Interface mutations in an antibody Fv designed against yeast Cdc24

The target is a segment of cell division control protein 24 (Cdc24) from Saccharomyces cerevisiae. Its site centres on a helix bearing acidic and hydrophobic side chains, together with the flanking loops and strands. All structures and binding effects described here are predicted by computation, not measured in a laboratory.

Target sequence: GPLGSILFRISYNNNSNNTSSSEIFTLLVEKVWNFDDLIMAINSKISNTHNNNISPITKIKYQDEDGDFVVLGSDEDWNVAKEMLAENNEKFLNIRLY

Starting design: VH: QVQLQHSGGGLEQPGGSLRISCAASGFNIEYGFMSWVRQAPGKGLQWVSTIFVVIDRAHYADSVRGRFTVSRDTSKNMVYLQMNSLRVEDTALYYCVKQELGSLFWGQGTLVTVSS VL: DIQMTQSPATLSVSPGETVTLSCRASQSVNIKLAWYRHKAGQAPMILVSGFPLLLSGAPARFSGSGYGTEFTLTITSLQSEDFAVYYCLQQNSRPRTFGQGTKVEVK

The two are predicted to dock like this:
Amino acid sequence: GPLGSILFRISYNNNSNNTSSSEIFTLLVEKVWNFDDLIMAINSKISNTHNNNISPITKIKYQDEDGDFVVLGSDEDWNVAKEMLAENNEKFLNIRLY
Amino acid sequence: QVQLQHSGGGLEQPGGSLRISCAASGFNIEYGFMSWVRQAPGKGLQWVSTIFVVIDRAHYADSVRGRFTVSRDTSKNMVYLQMNSLRVEDTALYYCVKQELGSLFWGQGTLVTVSS
Amino acid sequence: DIQMTQSPATLSVSPGETVTLSCRASQSVNIKLAWYRHKAGQAPMILVSGFPLLLSGAPARFSGSGYGTEFTLTITSLQSEDFAVYYCLQQNSRPRTFGQGTKVEVK
């Protein structure tokens, strides 16, 4: 897209055991998408790939620079994540569904 | 195969109420956004409402806010539009719409006529 | 709500002509603007969405351009099915809003 894309590397949330968490799919998202677009795209992928034990999501977590997973639940959160990626010259984001 | 089946249209008097329905098949509405769009005779398309199904959060066009309520029944995979305090200006073909990224999937529409 | 204003309201043209339709948003919608063709008795058909790329299934004669508040749809070599009403739709902000339409009619 005109502002570029970010590769979401999406894993299922395993609250207490990161070693059992695994990437379930990837999704190329556009920087121009807003939060609703992100949620719609992820839920469509969940539905289409038959990950039937994963309920529709309303928000996500992403891994920040310190390795911590922080909530992305709004346009403001999405803007913060994009700024972080730009500052670090990163083109991917680790996403955890919960 | 995605399908959107309408029901509940008809004739009503000004000030009356009517509920129209949309049954979805081929996808689970809980994973997305569903919308109502209408077209009055001889007029353009007008976005009426959208519901983020999983959290039952709705938004409305100014012209219908306070009079129309969009709702869903996820167990039946259905979306509804409750239209109260109907006006002649609400006469239109009402489309149920599945929101997709960058595009829309449209049902066939159902006619609502408001006249004395 | 974001207001979408289309111009012209009506365009009278002959088959084979090239036309440009305009759509203006009351505030920025980035590139999140789609164009639809709507023929009476049919559901609206998506022509162009989001990016300068045409969607699968749309004829190549349709091309979209624009960013922010100013958008155009260009139709080269008008065909008989192109005499219809065209709508822009912003998909950036809730609620999504259509322009009022441009009617393209045979001269």
């Amino acid at each position: 897209g005109p502002l570029g894309s970010i590769l979401f590397r999406i894993s299922y949330n395993n609250n207490s055991n990161n070693t059992s968490s695994s990437e379930i799919f990837t999704l190329l998202v556009e920087k121009v998408w807003n939060f609703d677009d992100l949620i719609m795209a992820i839920n469509s992928k969940i539905s289409n790939t038959h990950n039937n034990n994963i309920s529709p999501i309303t928000k996500i977590k992403y891994q920040d620079e310190d390795g911590d997973f922080v909530v992305l639940g709004s346009d403001e959160d999405w803007n913060v994540a994009k700024e972080m990626l730009a500052e670090n010259n990163e083109k991917f984001l680790n996403i955890r569904l919960y | 195969q995605v399908q959107l089946q309408h029901s509940g249209g008809g004739l009503e008097q000004p000030g009356g109420s009517l509920r129209i329905s949309c049954a979805a098949s081929g996808f689970n509405i809980e994973y997305g956004f569903m919308s109502w769009v209408r077209q009055a005779p001889g007029k353009g398309l007008q976005w009426v409402s959208t519901i983020f199904v999983v959290i039952d959060r709705a938004h409305y066009a100014d012209s219908v806010r306070g009079r129309f309520t969009v709702s869903r029944d996820t167990s039946k995979n259905m979306v509804y539009l409750q239209m109260n305090s109907l006006r002649v200006e609400d006469t239109a073909l009402y489309y149920c719409v599945k929101q997709e990224l960058g595009s829309l999937f449209w049902g066939q529409g159902t006619l609502v006529t408001v006249s004395s | 709500d974001i207001q979408m204003t289309q111009s012209p309201a009506t365009l009278s043209v002959s088959p084979g002509e090239t036309v440009t339709l305009s759509c203006r948003a009351s505030q920025s919608v980035n590139i999140k603007l789609a164009w639809y063709r709507h023929k009476a008795g049919q559901a609206p058909m998506i022509l162009v969405s989001g990016f300068p790329l045409l969607l699968s299934g749309a004829p190549a004669r349709f091309s979209g351009s624009g960013y922010g508040t100013e958008f155009t749809l260009t139709i080269t070599s008008l065909q008989s099915e192109d005499f219809a009403v065209y709508y822009c739709l912003q998909q950036n902000s809730r609620p999504r809003t259509f322009g009022q339409g441009t009617k393209v009619e045979v001269k």

Numbering runs sequentially along each chain. Binder residues are marked VH or VL, and unmarked residues belong to the target. Each step is compared with the parent sequence, the best design up to that point.

Step 1 makes VH Y31I in CDR-H1, where the tyrosine lies against N43, I46, S47, S55 and P56 and hydrogen-bonds to the I54 backbone. The mutation is predicted to be damaging and is dropped. Isoleucine only grazes I39 and N43, and the pose shifts, probably because it lacks the ring's reach and the hydroxyl.

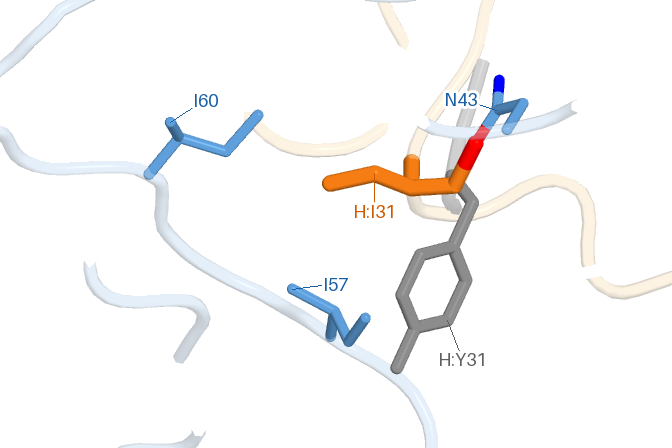
VH Y31I near N43, I57 and I60, with the old side chain gray, the new one orange and target residues blue. Dashes in these pictures mark polar contacts in a single prediction; the text counts only contacts that most of the models share.

Step 2 makes VL K32I in CDR-L1, replacing a lysine that forms a salt bridge with D37. This is predicted to be advantageous and is carried forward. Isoleucine rests against V32, while VL F51 gains contact with W33, and VL L53 meets L28 and forms a backbone hydrogen bond with E30. Nonpolar packing and these added contacts appear to outweigh the lost charge pair.

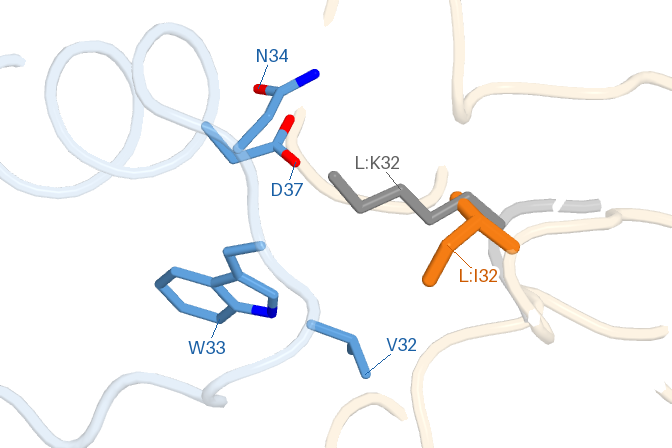
VL K32I with V32, W33, N34 and D37.

Step 3 combines VL N30L and VL I32F in CDR-L1 with VL N92L in CDR-L3. The first asparagine brushes P2 and V32, the isoleucine contacts V32, and the second asparagine grazes N34. The set is predicted to be strongly damaging and is discarded. All three new residues reach V32, VL L92 only faintly, and VL R94 and VL R96 gain salt bridges to D37. However, VH L101 loses D37 and VL L53 loses L28 and E30, which may cost more than the gains return.

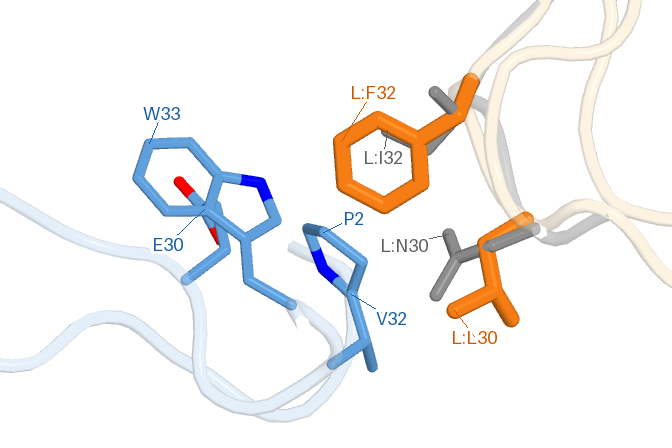
VL N30L and VL I32F near P2, E30, V32 and W33.

Step 4 introduces VH F52Y in CDR-H2, VH Q99P in CDR-H3 and VL F51Y in CDR-L2. Beforehand, the VH phenylalanine contacts I39 and T58, the glutamine M40, and the VL phenylalanine W33. The combination is predicted to be strongly advantageous, and all three mutations enter the parent sequence. VH Y52 keeps I39 and hydrogen-bonds to the I57 backbone, while VL Y51 keeps W33 and both contacts and hydrogen-bonds to D37. The proline hardly reaches M40, but VH L101 now does. VH F33 also gains I39, and VL Q91 adds a backbone hydrogen bond to N34. The two hydroxyls plausibly add polar anchors while preserving aromatic packing, although no single mutation can be credited.

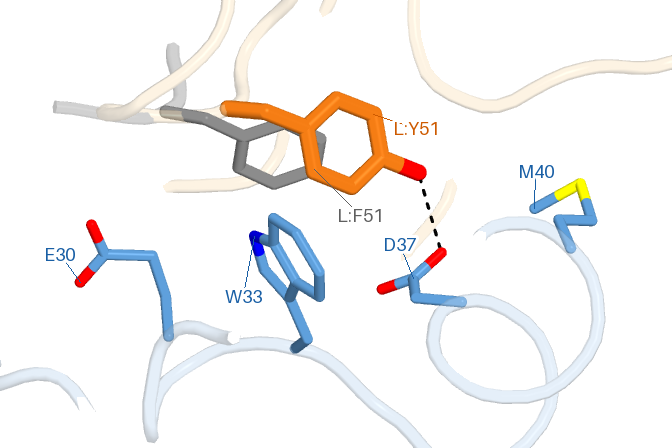
VL F51Y with E30, W33, D37 and M40.

Step 5 tests VH Y31I in the new parent sequence, whose tyrosine contacts N43, S55 and P56 and bonds to the I54 backbone. Here it is predicted to be strongly damaging and is not kept. No reliable pose emerges, suggesting that the remodelled interface still depends on this tyrosine.

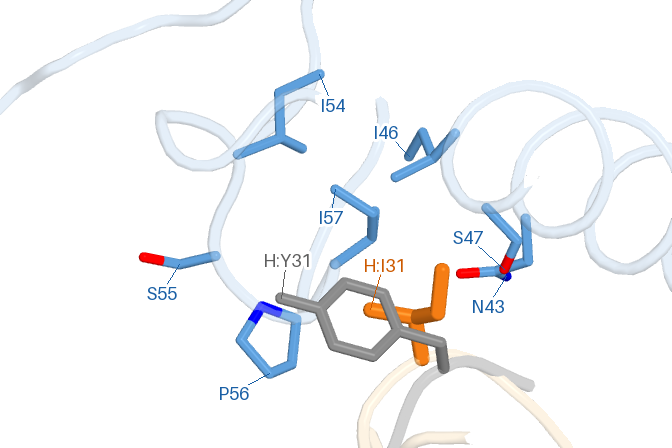
VH Y31I beside N43, I54, S55 and P56.

Step 6 joins VH Y31I to VH L101E in CDR-H3 and VL R94N in CDR-L3. The tyrosine holds N43 and the I54–P56 loop, the leucine covers W33, D37 and M40, and the arginine pairs with D36. The trio is predicted to be severely damaging and is rejected. Its placement is uncertain, perhaps because three separate anchors change at once.

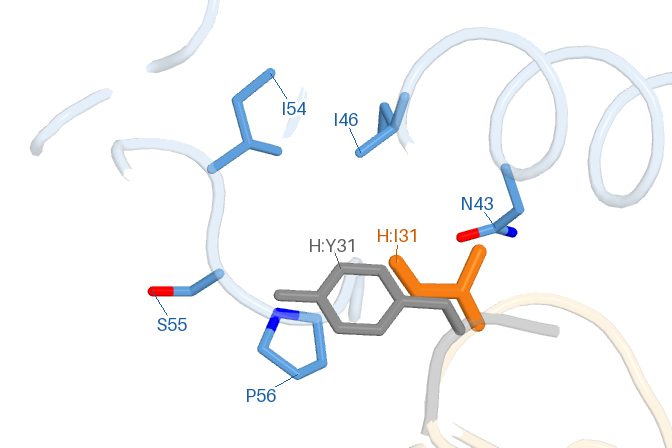
VH Y31I with N43, I46, I54 and P56.

Step 7 takes VH Y31I and VH L101E with VH V54A in CDR-H2. The tyrosine and leucine have the contacts just described, and the valine sits against P56 and T58. This too is predicted to be strongly damaging, leaving the parent sequence unchanged. No dependable contacts can be assigned, and any effect of the smaller alanine cannot be separated from the others.

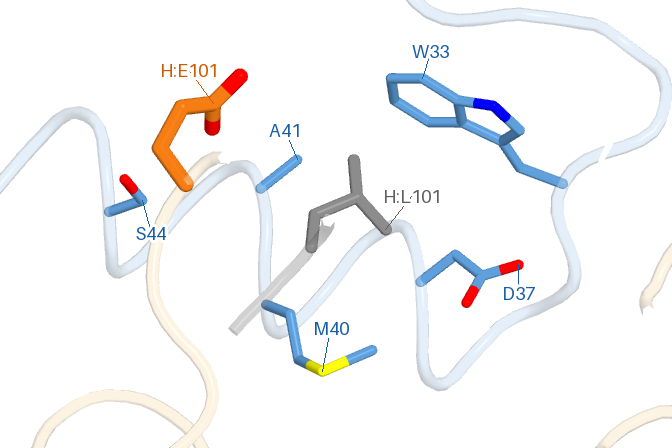
VH L101E near W33, D37 and M40.

Step 8 makes VH R57L in CDR-H2, VL Y51L and VL R94I. The VH arginine skims G73, the tyrosine engages W33 and D37, and the VL arginine pairs with D36. The mutations are predicted to be highly damaging and are dropped. The binding geometry is unresolved, but the new aliphatic side chains cannot supply polar bonds to either aspartate, a likely cause.

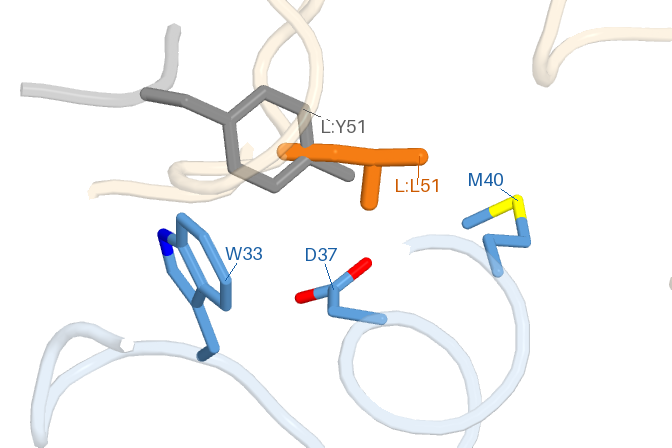
VL Y51L with W33, D37 and M40.

Step 9 isolates VL R94N, at the salt bridge to D36. It is predicted to be strongly damaging, so arginine stays. The variant has no well-defined pose, and a short, neutral amide presumably cannot replace a long cation beside this aspartate.

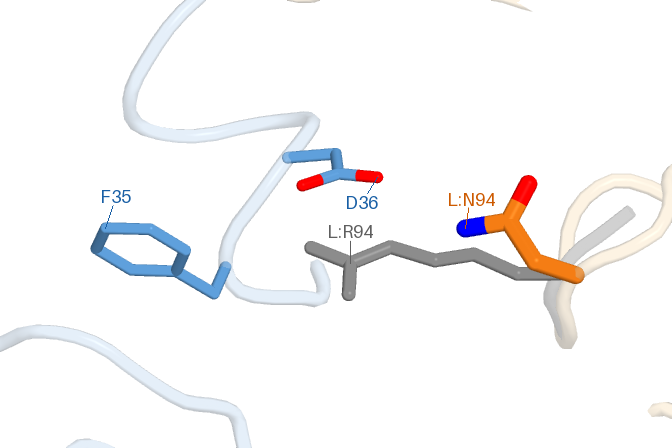
VL R94N near F35 and D36.

Step 10 combines VH Y31W and VH F33Y in CDR-H1 with VL P52L in CDR-L2. The tyrosine holds N43 and the I54–P56 loop, the phenylalanine lies on D36, I39 and M40, and the proline meets L3 and V32. The set is predicted to be severely damaging and is discarded. No pose is trustworthy. Each replacement is larger, so crowding is one possible reason.

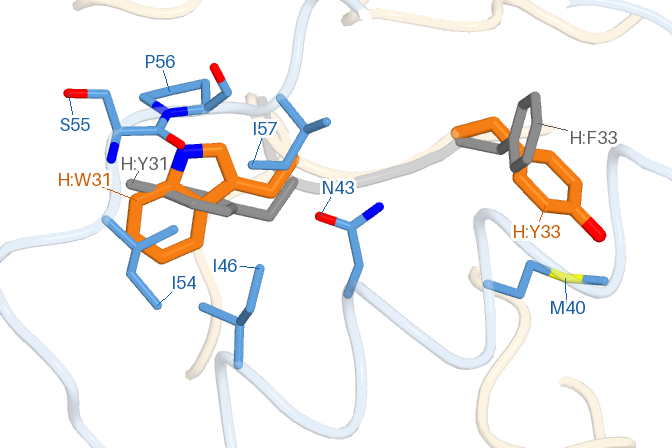
VH Y31W and VH F33Y near M40, N43, I54 and P56.

Step 11 makes VH F33Y, VH L101M and VL R94K. The phenylalanine and leucine share M40 and cover neighbouring residues, while the arginine pairs with D36. Together the mutations are predicted to be strongly damaging, and none is retained. The binder cannot be placed reliably, which suggests that similar chemistry is insufficient at one or more of these positions.

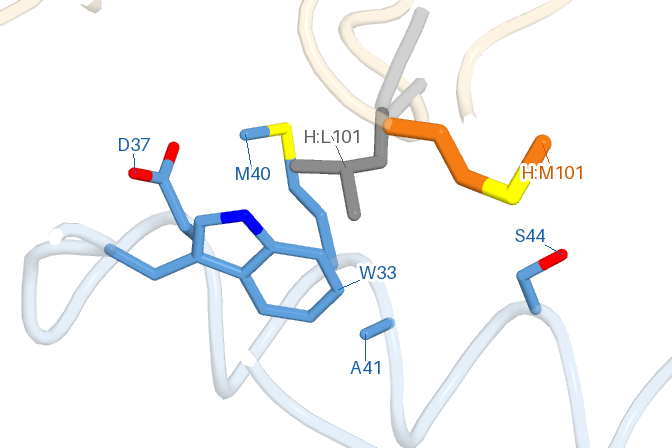
VH L101M with W33, D37, M40 and A41.

Step 12 tests VH L101E alone, replacing the leucine against W33, D37 and M40. The mutation is predicted to be highly damaging and is rejected. No convincing complex results. Glutamate would bring a negative charge next to D37 and onto a hydrophobic patch, and both are probably unfavorable.

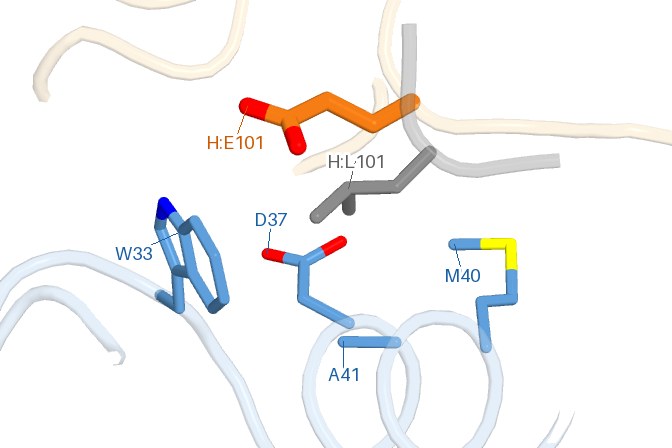
VH L101E beside W33, D37, M40 and A41.

Step 13 introduces VL N30S, VL Y51W and, in CDR-L3, VL R96N. The asparagine contacts V32, the tyrosine engages W33 and D37, and the arginine brushes M40. The result is predicted to be strongly damaging, and the parent sequence stands. Tryptophan still meets W33 and D37 but makes no hydrogen bond, serine only grazes V32, and VL N96 has no consistent partner. The pose shifts, separating VH E30 from P56 and VL L53 from the target's E30. The missing bond to D37 may contribute.

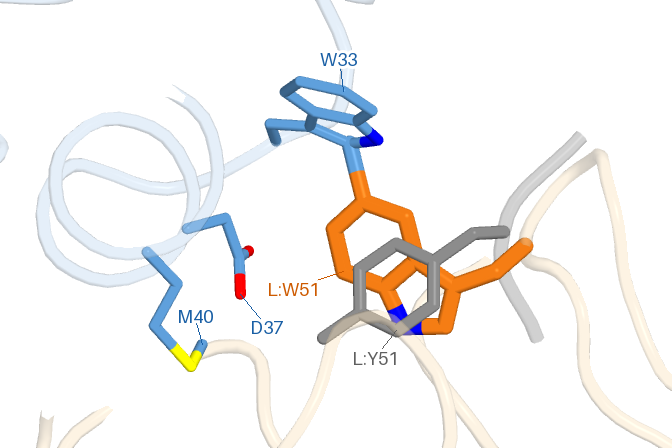
VL Y51W with W33, D37 and M40.

Step 14 makes VH G32Q in CDR-H1, VH I55L in CDR-H2 and VL I31L in CDR-L1. The glycine skims N43, the VH isoleucine contacts T58, and the VL isoleucine contacts L3 and V32. These mutations are predicted to be damaging and are not kept. Glutamine finds no stable contact, VH L55 retains T58, and VL L31 merely brushes V32. VH Y31 and VH Y52 gain hydrogen bonds to N43, but VH V54 loses T58 and VH L101 loses M40. The lost packing seems to matter more.

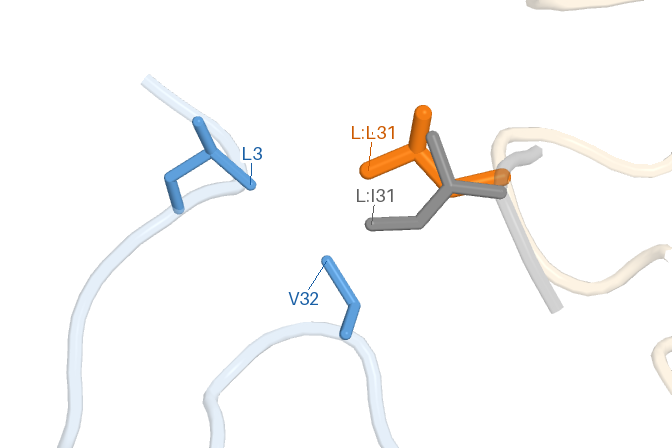
VL I31L near L3 and V32.

Step 15 makes VH Y52R, where the tyrosine rests on I39 and bonds to the I57 backbone. It is predicted to be strongly damaging and is dropped. The pose is undetermined. Arginine can donate hydrogen bonds, but its flexible, charged side chain probably suits I39 less well than a ring.

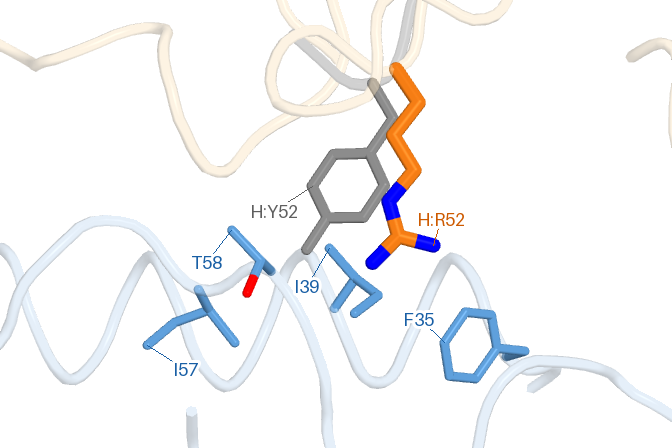
VH Y52R with F35, I39, I57 and T58.

Step 16 combines VH E30G and VH Y31F in CDR-H1 with VL I32V. The glutamate contacts P56, the tyrosine holds N43 and the I54–P56 loop, and the isoleucine meets V32. The combination is predicted to be severely damaging and is discarded. New contacts cannot be read with confidence. Phenylalanine lacks the hydroxyl to bond with I54, though the two shortened residues could also be responsible.

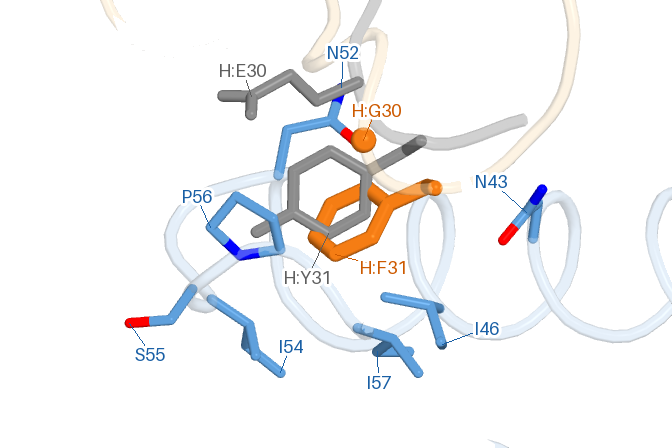
VH Y31F and VH E30G near N43, I54, S55 and P56.

Step 17 makes VH F33I, replacing the ring over D36, I39 and M40. This is predicted to be strongly damaging, so phenylalanine remains. No reliable arrangement is found, and the smaller, branched side chain likely cannot cover the same face of the helix.

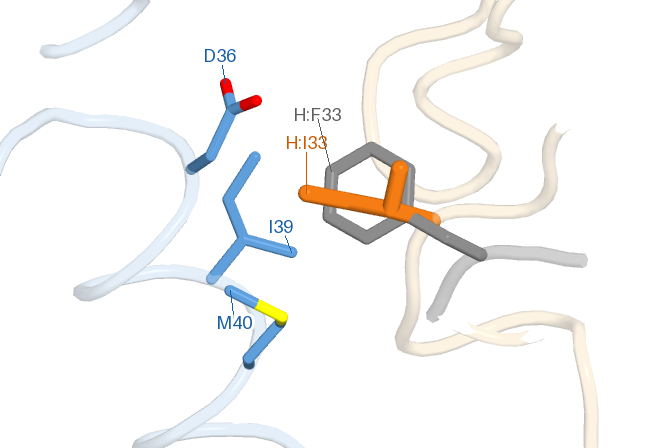
VH F33I with D36, I39 and M40.

The best design overall comes from step 4 and carries VH F52Y, VH Q99P, VL K32I and VL F51Y. It is predicted to be far better than the starting design, with a confidently modelled interface.

Final design: VH: QVQLQHSGGGLEQPGGSLRISCAASGFNIEYGFMSWVRQAPGKGLQWVSTIYVVIDRAHYADSVRGRFTVSRDTSKNMVYLQMNSLRVEDTALYYCVKPELGSLFWGQGTLVTVSS VL: DIQMTQSPATLSVSPGETVTLSCRASQSVNIILAWYRHKAGQAPMILVSGYPLLLSGAPARFSGSGYGTEFTLTITSLQSEDFAVYYCLQQNSRPRTFGQGTKVEVK

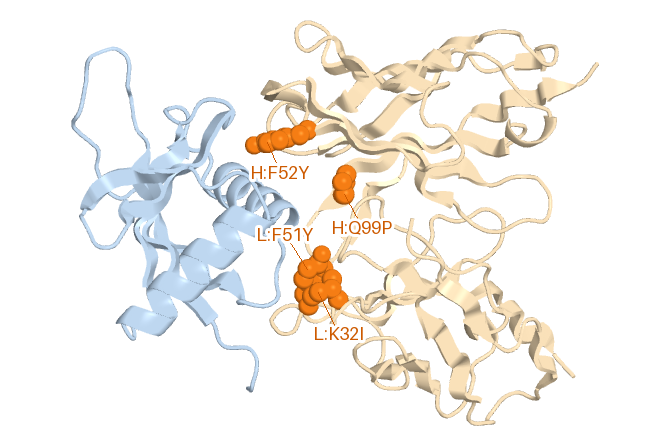
The final complex, with the target pale blue, the binder pale orange and side chains that differ from the start as orange spheres.

The predictions favor a binder that covers the helix's hydrophobic face and bonds to the polar groups around it. Single mutations support tyrosine at VH 31 and VH 52 for packing and bonds to the target backbone, phenylalanine at VH 33 and leucine at VH 101 around M40, arginine at VL 94 opposite D36, and isoleucine over lysine at VL 32 beside V32. Tyrosine at VL 51, bonding to D37, and proline at VH 99 are favored as part of a combination. The predictions argue against replacing the VH rings with aliphatic or charged side chains, placing an acid at VH 101, or removing the positive charge that meets D36.